The target is a bacterial ethanolamine utilization protein.

Target sequence: MPDSPFQREDAVEERGSSGNFRGTLEYVPGKQVTLAHVIRNPRKSLCSSVGVDHPGALGLMTITPGEGSIIAADIASKSATVNIEFVDRFTGCLLFTGEVSAVETALRATVQSLKDILGFFPAPITHS

Starting minibinder sequence: GRYISFKSIRKALAEELAELLQEYGVSESPRVSRAELKELIENGEMILKLSKDGKSYILAFFYEGKTYEFEVPRKVFQRYLSLFSN

Here is the predicted structure of the unmutated complex.
Amino acid sequence: MPDSPFQREDAVEERGSSGNFRGTLEYVPGKQVTLAHVIRNPRKSLCSSVGVDHPGALGLMTITPGEGSIIAADIASKSATVNIEFVDRFTGCLLFTGEVSAVETALRATVQSLKDILGFFPAPITHS
Amino acid sequence: GRYISFKSIRKALAEELAELLQEYGVSESPRVSRAELKELIENGEMILKLSKDGKSYILAFFYEGKTYEFEVPRKVFQRYLSLFSN
């Protein structure tokens, strides 16, 4: 009985149910969030350049394939009080603005929904 | 009533991104001058990709029928993003 009682702690043992192993083989590298970033207290020159007034934060995402940005924008706008400022399905870029907590909520919800519903590999949310 | 584009975001810090790409960027593209690089940054369409090992970003610019790709370490690109905050 070679290793049938063995546990594989090194594998992505993130969510196995009893008797099931679903490690990295479920991973679809062609669909992913490539960037998920919060710009807190954006500098004045940036705000002027993008034409927004006094946002607490900017949420920035880049998504592959680029059409995912359309879906992401819909999720983000429904998840919190944010303004969708820019969506580009060809480059996969999405920008939205609001209070810091709203932007963070929208970004987390969008990354999670893209993962859970559409199978996009998530990105860690970074901030500055 | 504002028009927002990703190009406008890049233009706001175009000199800084140009410096980053010249210092840290690895490119298969022909060598480009600082002025040409700024033109790509400000006016090209950009797609952000990840390297196969996930440790680098690849900034792919499409401009005037040509593609220019620059690979930079992920942590270096994050430093650039930090310039957008106070």

All structures and outcomes described here are predictions from a model, and none has been checked by experiment.

Trial 1 applies S5A, E45Y and L48M to the starting binder, and the predicted effect is strongly negative. Beforehand, binder S5 rests against target F86, binder E45 lies near the like-charged target D88, and binder L48 meets target L35 and T62. Removing a repulsion might seem helpful, but the variant cannot be placed reliably on the target, and no single swap can be blamed.

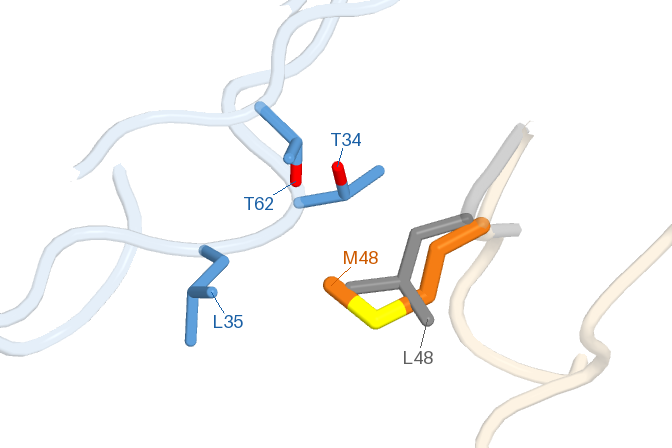
L48M, overlaid on the earlier pose near target T34, L35 and T62, with the old side chain gray, the new one orange and the target blue. The close-ups each come from a single predicted structure, whose polar contacts are dashed; the discussion ignores those that don't recur across predictions.

Trial 2 tests M46Y alone, which is heavily disfavored by the calculation. Binder M46, in the first strand, only grazes target T91, yet tyrosine leaves no dependable binding pose. So slight a contact does not explain the result; the rigid ring may disturb the binder's own packing.

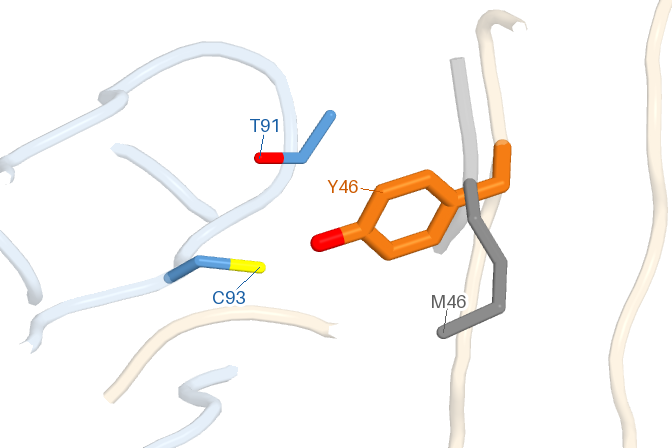
M46Y, overlaid on the earlier pose beside target T91 and C93.

In trial 3, L13F gives what is expected to be a stronger binder. The leucine, in a loop after the binder's first helix, hardly reaches target R43, whereas phenylalanine lies against it, plausibly because a flat aromatic ring suits the arginine side chain. Elsewhere, binder E28 meets target T24, binder K52 forms a salt bridge with target E26, and the backbone of binder S85 hydrogen-bonds to target R43, while binder I4 loses target E85. This variant becomes the current lead.

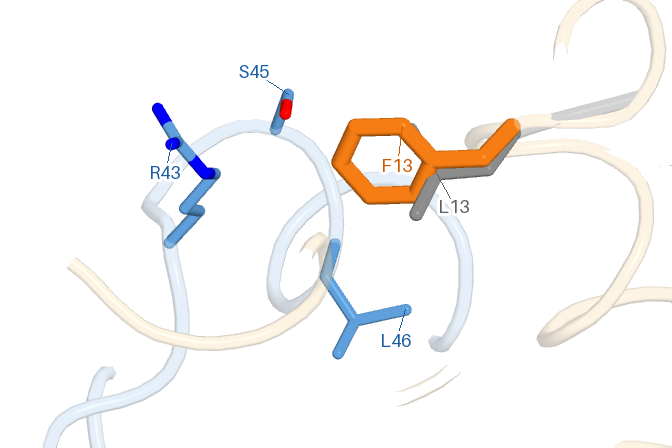
L13F near target R43, S45 and L46, with the old binder overlaid on the new pose.

Trial 4 introduces S82D and scores far below the current lead. Binder S82, in the fourth helix, brushes target S128, and aspartate makes only marginal contact with that residue and target H127. The binder shifts, separating its I9 from target F86 and its E28 from target T24, and breaking the backbone hydrogen bond from its L48 to target T34. These distant losses may matter more than the local change.

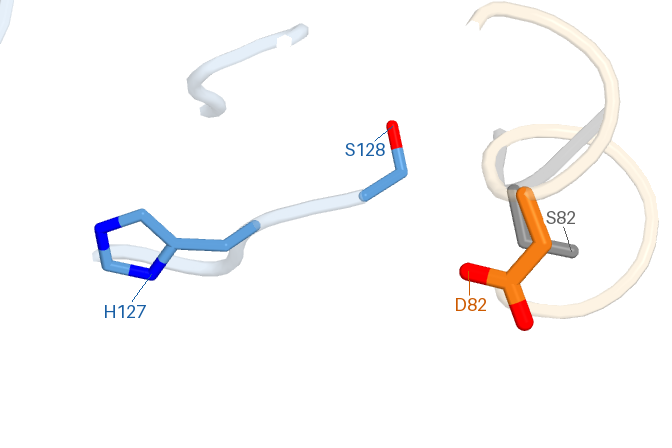
S82D beside target H127 and S128.

Trial 5 combines I4P, V26Y and K52A, which together are expected to enhance affinity. The binder repositions, and its P4 keeps target V50 while trading target F86 for E85. Binder Y26 settles against target L25, which the smaller valine scarcely reached. Binder A52 gives up the salt bridge to target E26 but retains the packing and backbone hydrogen bond there, so that charge pair appears dispensable. Binder S85 also gains packing with target S128. Added nonpolar contact at target L25 is a plausible benefit, though no swap is isolated. All three are carried into the current lead.

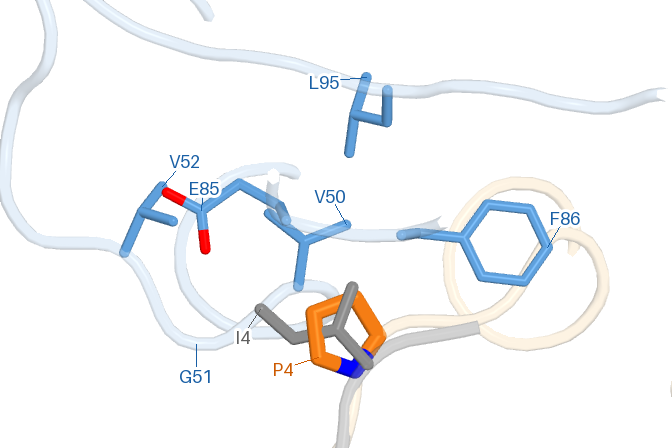
I4P among target V50, E85, F86 and L95.

A12T, the only swap in trial 6, is expected to reduce affinity sharply. Binder A12 sits in the first helix against target L46, and with threonine no trustworthy complex emerges. A branched, polar side chain may fit poorly where a methyl group meets a leucine, and threonine is also less suited to a helix.

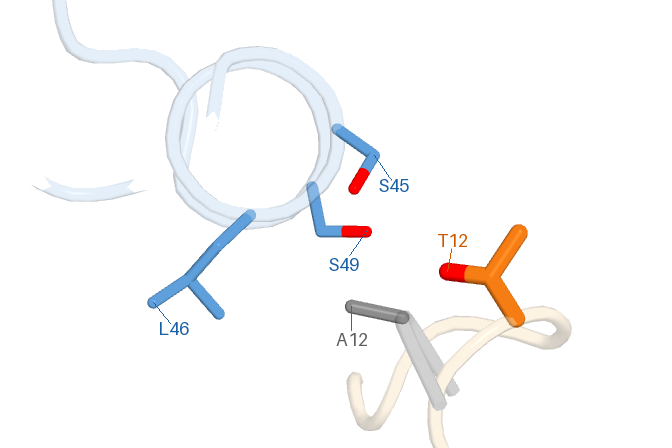
A12T, overlaid on the earlier pose near target S45, L46 and S49.

Trial 7 joins A12T with I47L and K75E, and the calculation strongly disfavors the set. Here a shifted pose is obtained, with binder T12 leaving target L46 to touch S45 and hydrogen-bond to S49. Binder L47 keeps target T91, and binder position 75 has no lasting contact with either charge. The first helix loses its hold at several points: binder F6 on target T62, binder S8 on target S49, and binder I9 on target L95. Given trial 6, threonine is the likeliest cause, its new hydrogen bond apparently a poor exchange.

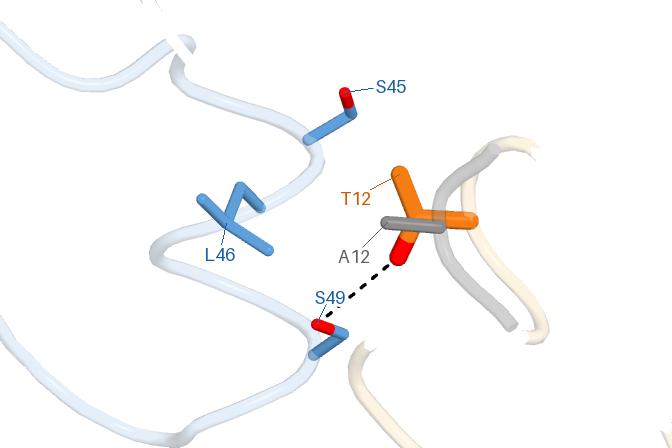
A12T beside target S45, L46 and S49.

For trial 8, with M46V, L48I and F77H, the predicted effect is markedly negative. Binder M46 and F77 only skim target T91 and L35, respectively, but binder L48 packs against target L35 and T62 and bonds through its backbone to target T34. The variant's placement is uncertain. Moving the branch point of residue 48 could upset that fit, although the other swaps may contribute.

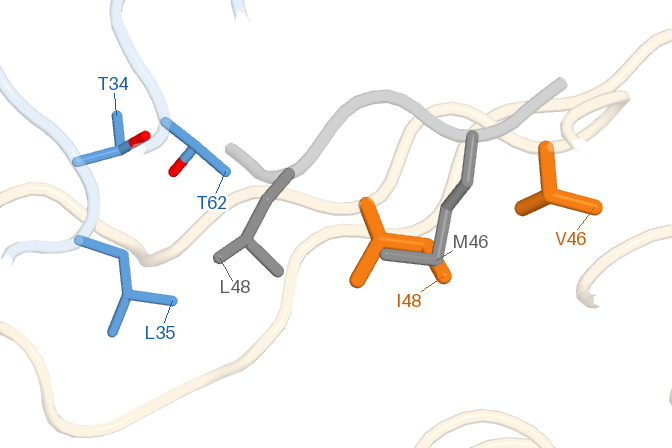
L48I and M46V, overlaid on the earlier pose near target T34, L35 and T62.

Trial 9 makes A12L, I47F and S51N, yielding what is expected to be a much weaker binder. In the current lead, binder A12 meets target L46, binder I47 meets target T91, and binder S51 lightly touches target E26, Y27 and V28. Every replacement is larger, and no credible pose remains. Crowding at position 12 would agree with the threonine results, but is not tested separately.

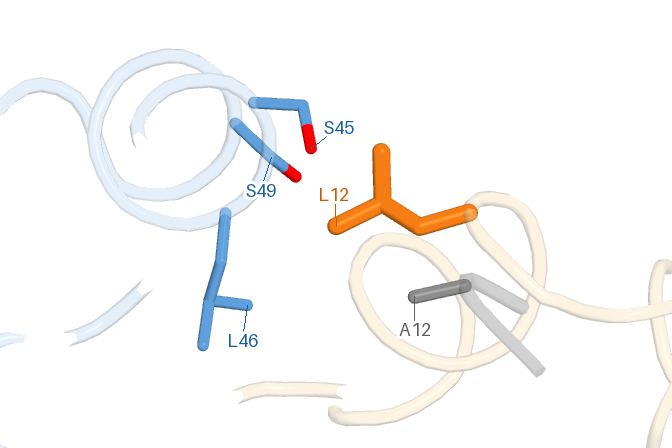
A12L near target S45, L46 and S49.

In trial 10, K49F falls far below the current lead in score. Binder K49 extends from the first strand to lie against target Y27. Phenylalanine might seem a natural partner for tyrosine, but the model finds no convincing arrangement of the two proteins. Lysine's long, flexible chain or its positive charge may be what this site needs.

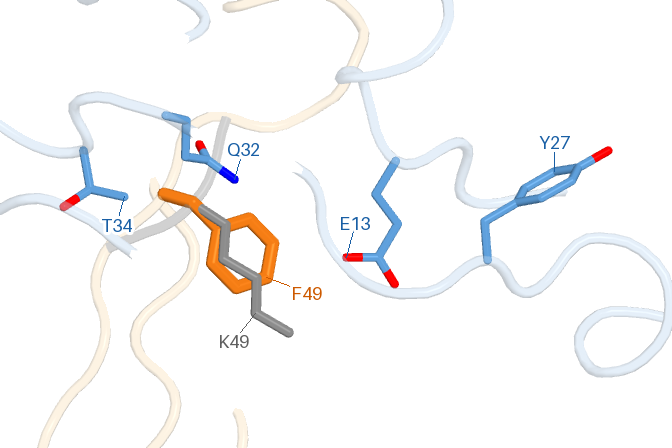
K49F with target E13, Y27, Q32 and T34.

Trial 11 brings together K49E, Y57S and L83M, and is expected to lower affinity greatly. The original binder residues all engage the target: K49 at target Y27, Y57 by a hydrogen bond to the backbone of target T34, and L83 through its own backbone at target R43. Serine is probably too short to replace the tyrosine, and glutamate reverses the lysine's charge, but without a reliable pose their shares are unknown.

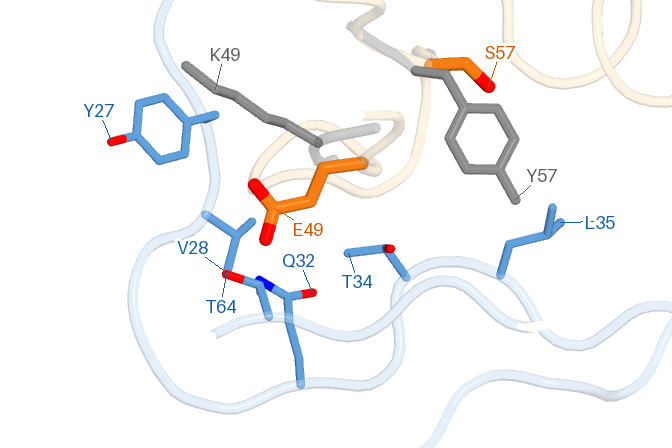
K49E and Y57S, overlaid on the earlier pose near target Y27, Q32 and T34.

Trial 12 tries L83K, which the calculation disfavors by a wide margin. Binder L83 reaches target R43 through a backbone hydrogen bond that lysine could also make, yet the variant has no well-defined position on the target. The contacts do not account for this. The leucine may help seat the fourth helix within the binder.

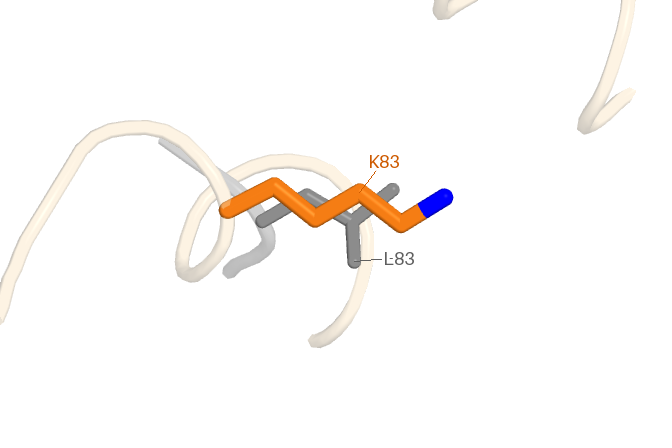
Close-up of the binder's L83K swap.

With Y26E, I47L and K66E, trial 13 is expected to be a far weaker binder. Glutamate at binder position 26 loses the tyrosine's contact with target L25, and as the pose moves, binder E28 loses that leucine too. Binder L47 still meets target T91, and binder position 66 stays clear of the interface. A carboxylate is a poor partner for leucine, making Y26E a reasonable but unproven suspect.

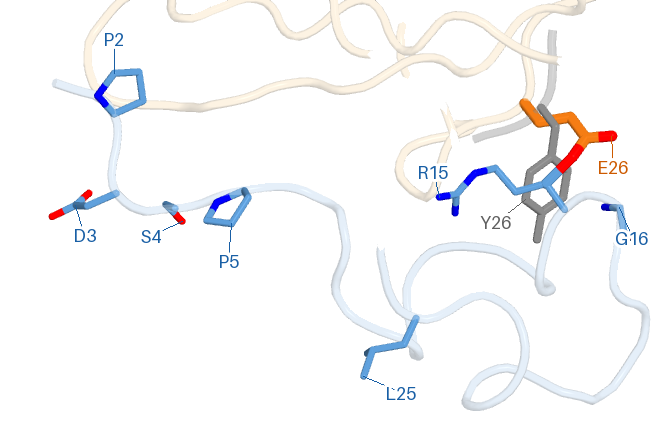
Y26E with target L25, R15 and G16 among the surrounding residues.

The swaps of trial 14, P4Q, F13Q and Y26S, have a large negative predicted effect. Binder P4 had met target V50 and E85, and binder Y26 had covered target L25, while binder F13 now only brushes target R43, S45 and L46 in the current lead. With all three rings replaced by polar groups, no pose is well supported, perhaps because too much nonpolar surface is removed.

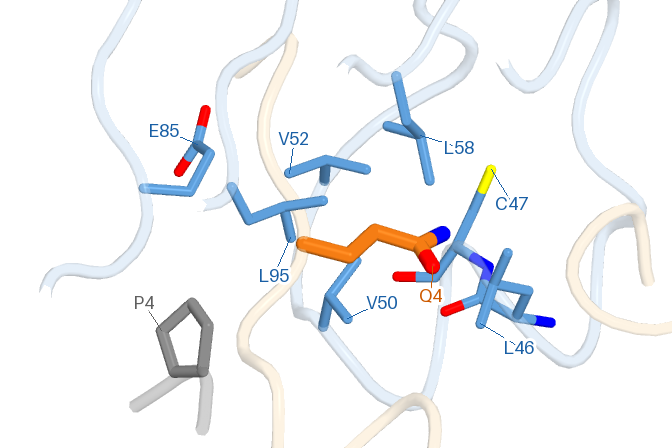
P4Q, overlaid on the earlier pose near target V50, E85 and L95.

Trial 15, comprising R2K, F6H and I47T, scores far below the current lead. Binder K2 drops the arginine's faint contact with target S48 and V50, and binder T47 no longer holds target T91. Binder H6 leaves target T62 and C93 for F86 and D88. In the altered pose, binder F13 gains target L46 and binder S8 bonds to target S49 by a different route, but binder I9 and A12 lose target L95 and L46, respectively. The more polar residues seem to loosen the hydrophobic seating of the first helix.

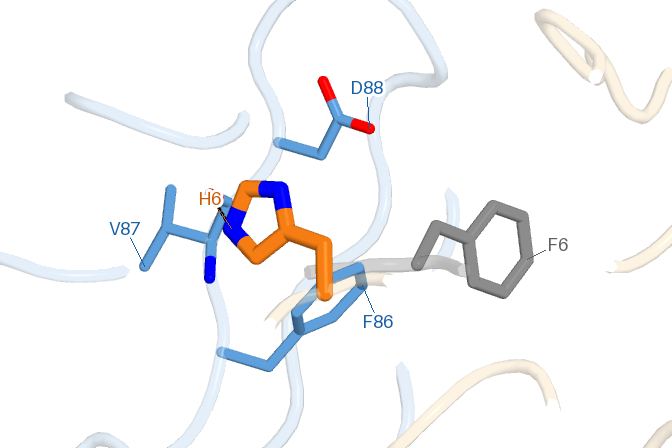
F6H near target F86, V87 and D88, with the old binder overlaid on the new pose.

Trial 16 makes the single swap F6P, expected to cut affinity substantially. Binder F6 lies against target T62 and C93, and the proline variant cannot be docked with any assurance. Proline lacks the ring's reach and may also distort the first helix.

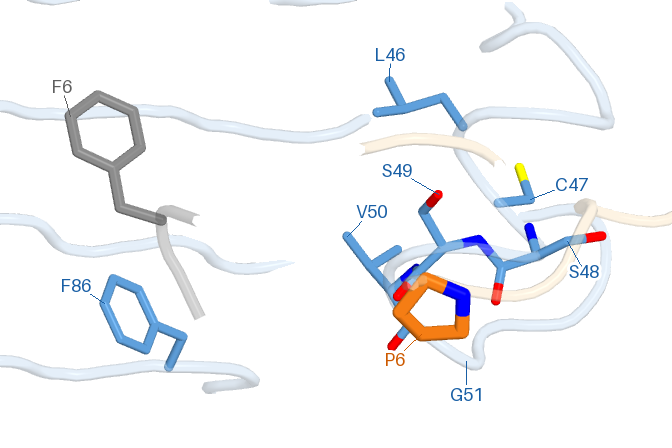
F6P, overlaid on the earlier pose near target S49, V50 and F86.

In trial 17, F6M, F13I and S82Q are strongly disfavored. The binder loses the aromatic ring that meets target T62 and C93 and the one bordering target R43, and gains a longer side chain near target S128. The binding mode is unresolved. Hydrophobicity alone may be insufficient at positions 6 and 13, though the glutamine could also be responsible.

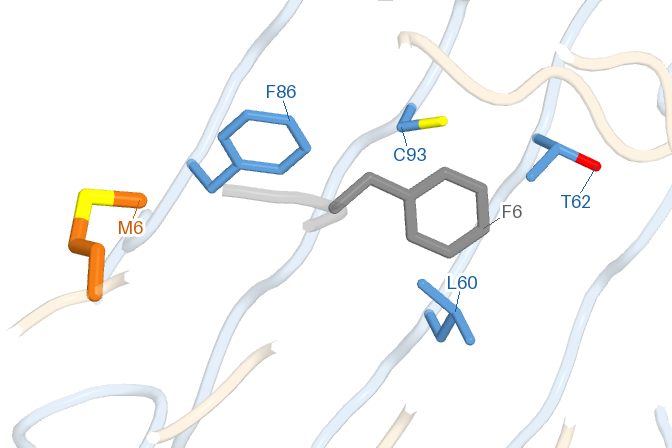
F6M, overlaid on the earlier pose among target L60, T62, F86 and C93.

Trial 18 tests E28M, A52V and S82E, and the predicted effect is negative, if less severe. Binder E28 had hydrogen-bonded to the backbone of target T24 and packed against target T24 and L25; methionine merely grazes target S18. Binder V52 keeps its interactions with target E26 and adds Y27, and binder E82 rests on target S128. As the pose changes, binder F6 gains target L60, but binder Y26 and L81 lose target L25 and L35, respectively. The losses apparently outweigh the gains.

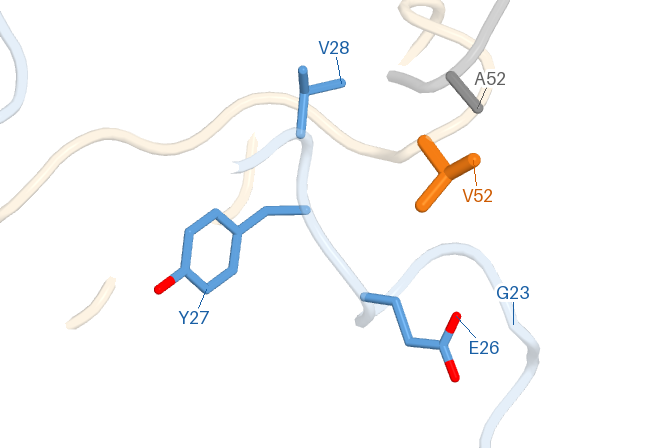
A52V beside target G23, E26, Y27 and V28.

The best design overall is that of trial 5, carrying I4P, L13F, V26Y and K52A. It scores far above the starting binder, and its interface is predicted with confidence.

Final binder sequence: GRYPSFKSIRKAFAEELAELLQEYGYSESPRVSRAELKELIENGEMILKLSADGKSYILAFFYEGKTYEFEVPRKVFQRYLSLFSN

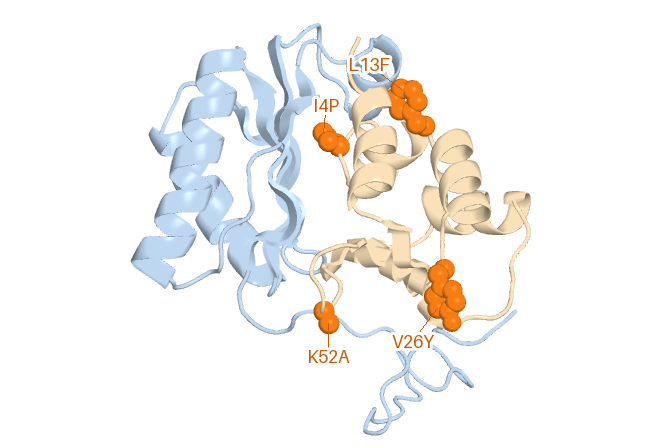
The final complex, with the target pale blue, the binder pale orange and the side chains that differ from the start as orange spheres.

The predictions favor a binder that holds several parts of this target at once. In the first helix, they favor phenylalanine at binder position 6 against target T62 and C93, an aliphatic residue at 9 against target V50 and L95, and a small alanine at 12 against target L46. Just beyond, phenylalanine is preferred to leucine at binder position 13, near target R43.

Along target T24 to L35, the favored design pairs the backbones of binder L50 and A52 with target V28 and E26, and anchors binder L48 and Y57 at target T34. It keeps the flexible binder K49 against target Y27, and places binder Y26 and E28 at target L25, with the glutamate also bonding to target T24. At the binder's C terminus, L81 meets target L35 and H37, F84 meets target I39 and L46, and residues 83 to 86 hydrogen-bond to the target's R40, N41, R43 and S128.

The single swaps argue against threonine at binder position 12, proline at 6, tyrosine at 46, phenylalanine at 49, aspartate at 82 and lysine at 83, even where the original side chain has little target contact. More tentatively, the combined swaps argue against polar replacements for the binder's aromatic residues, and against new contacts gained by displacing established ones.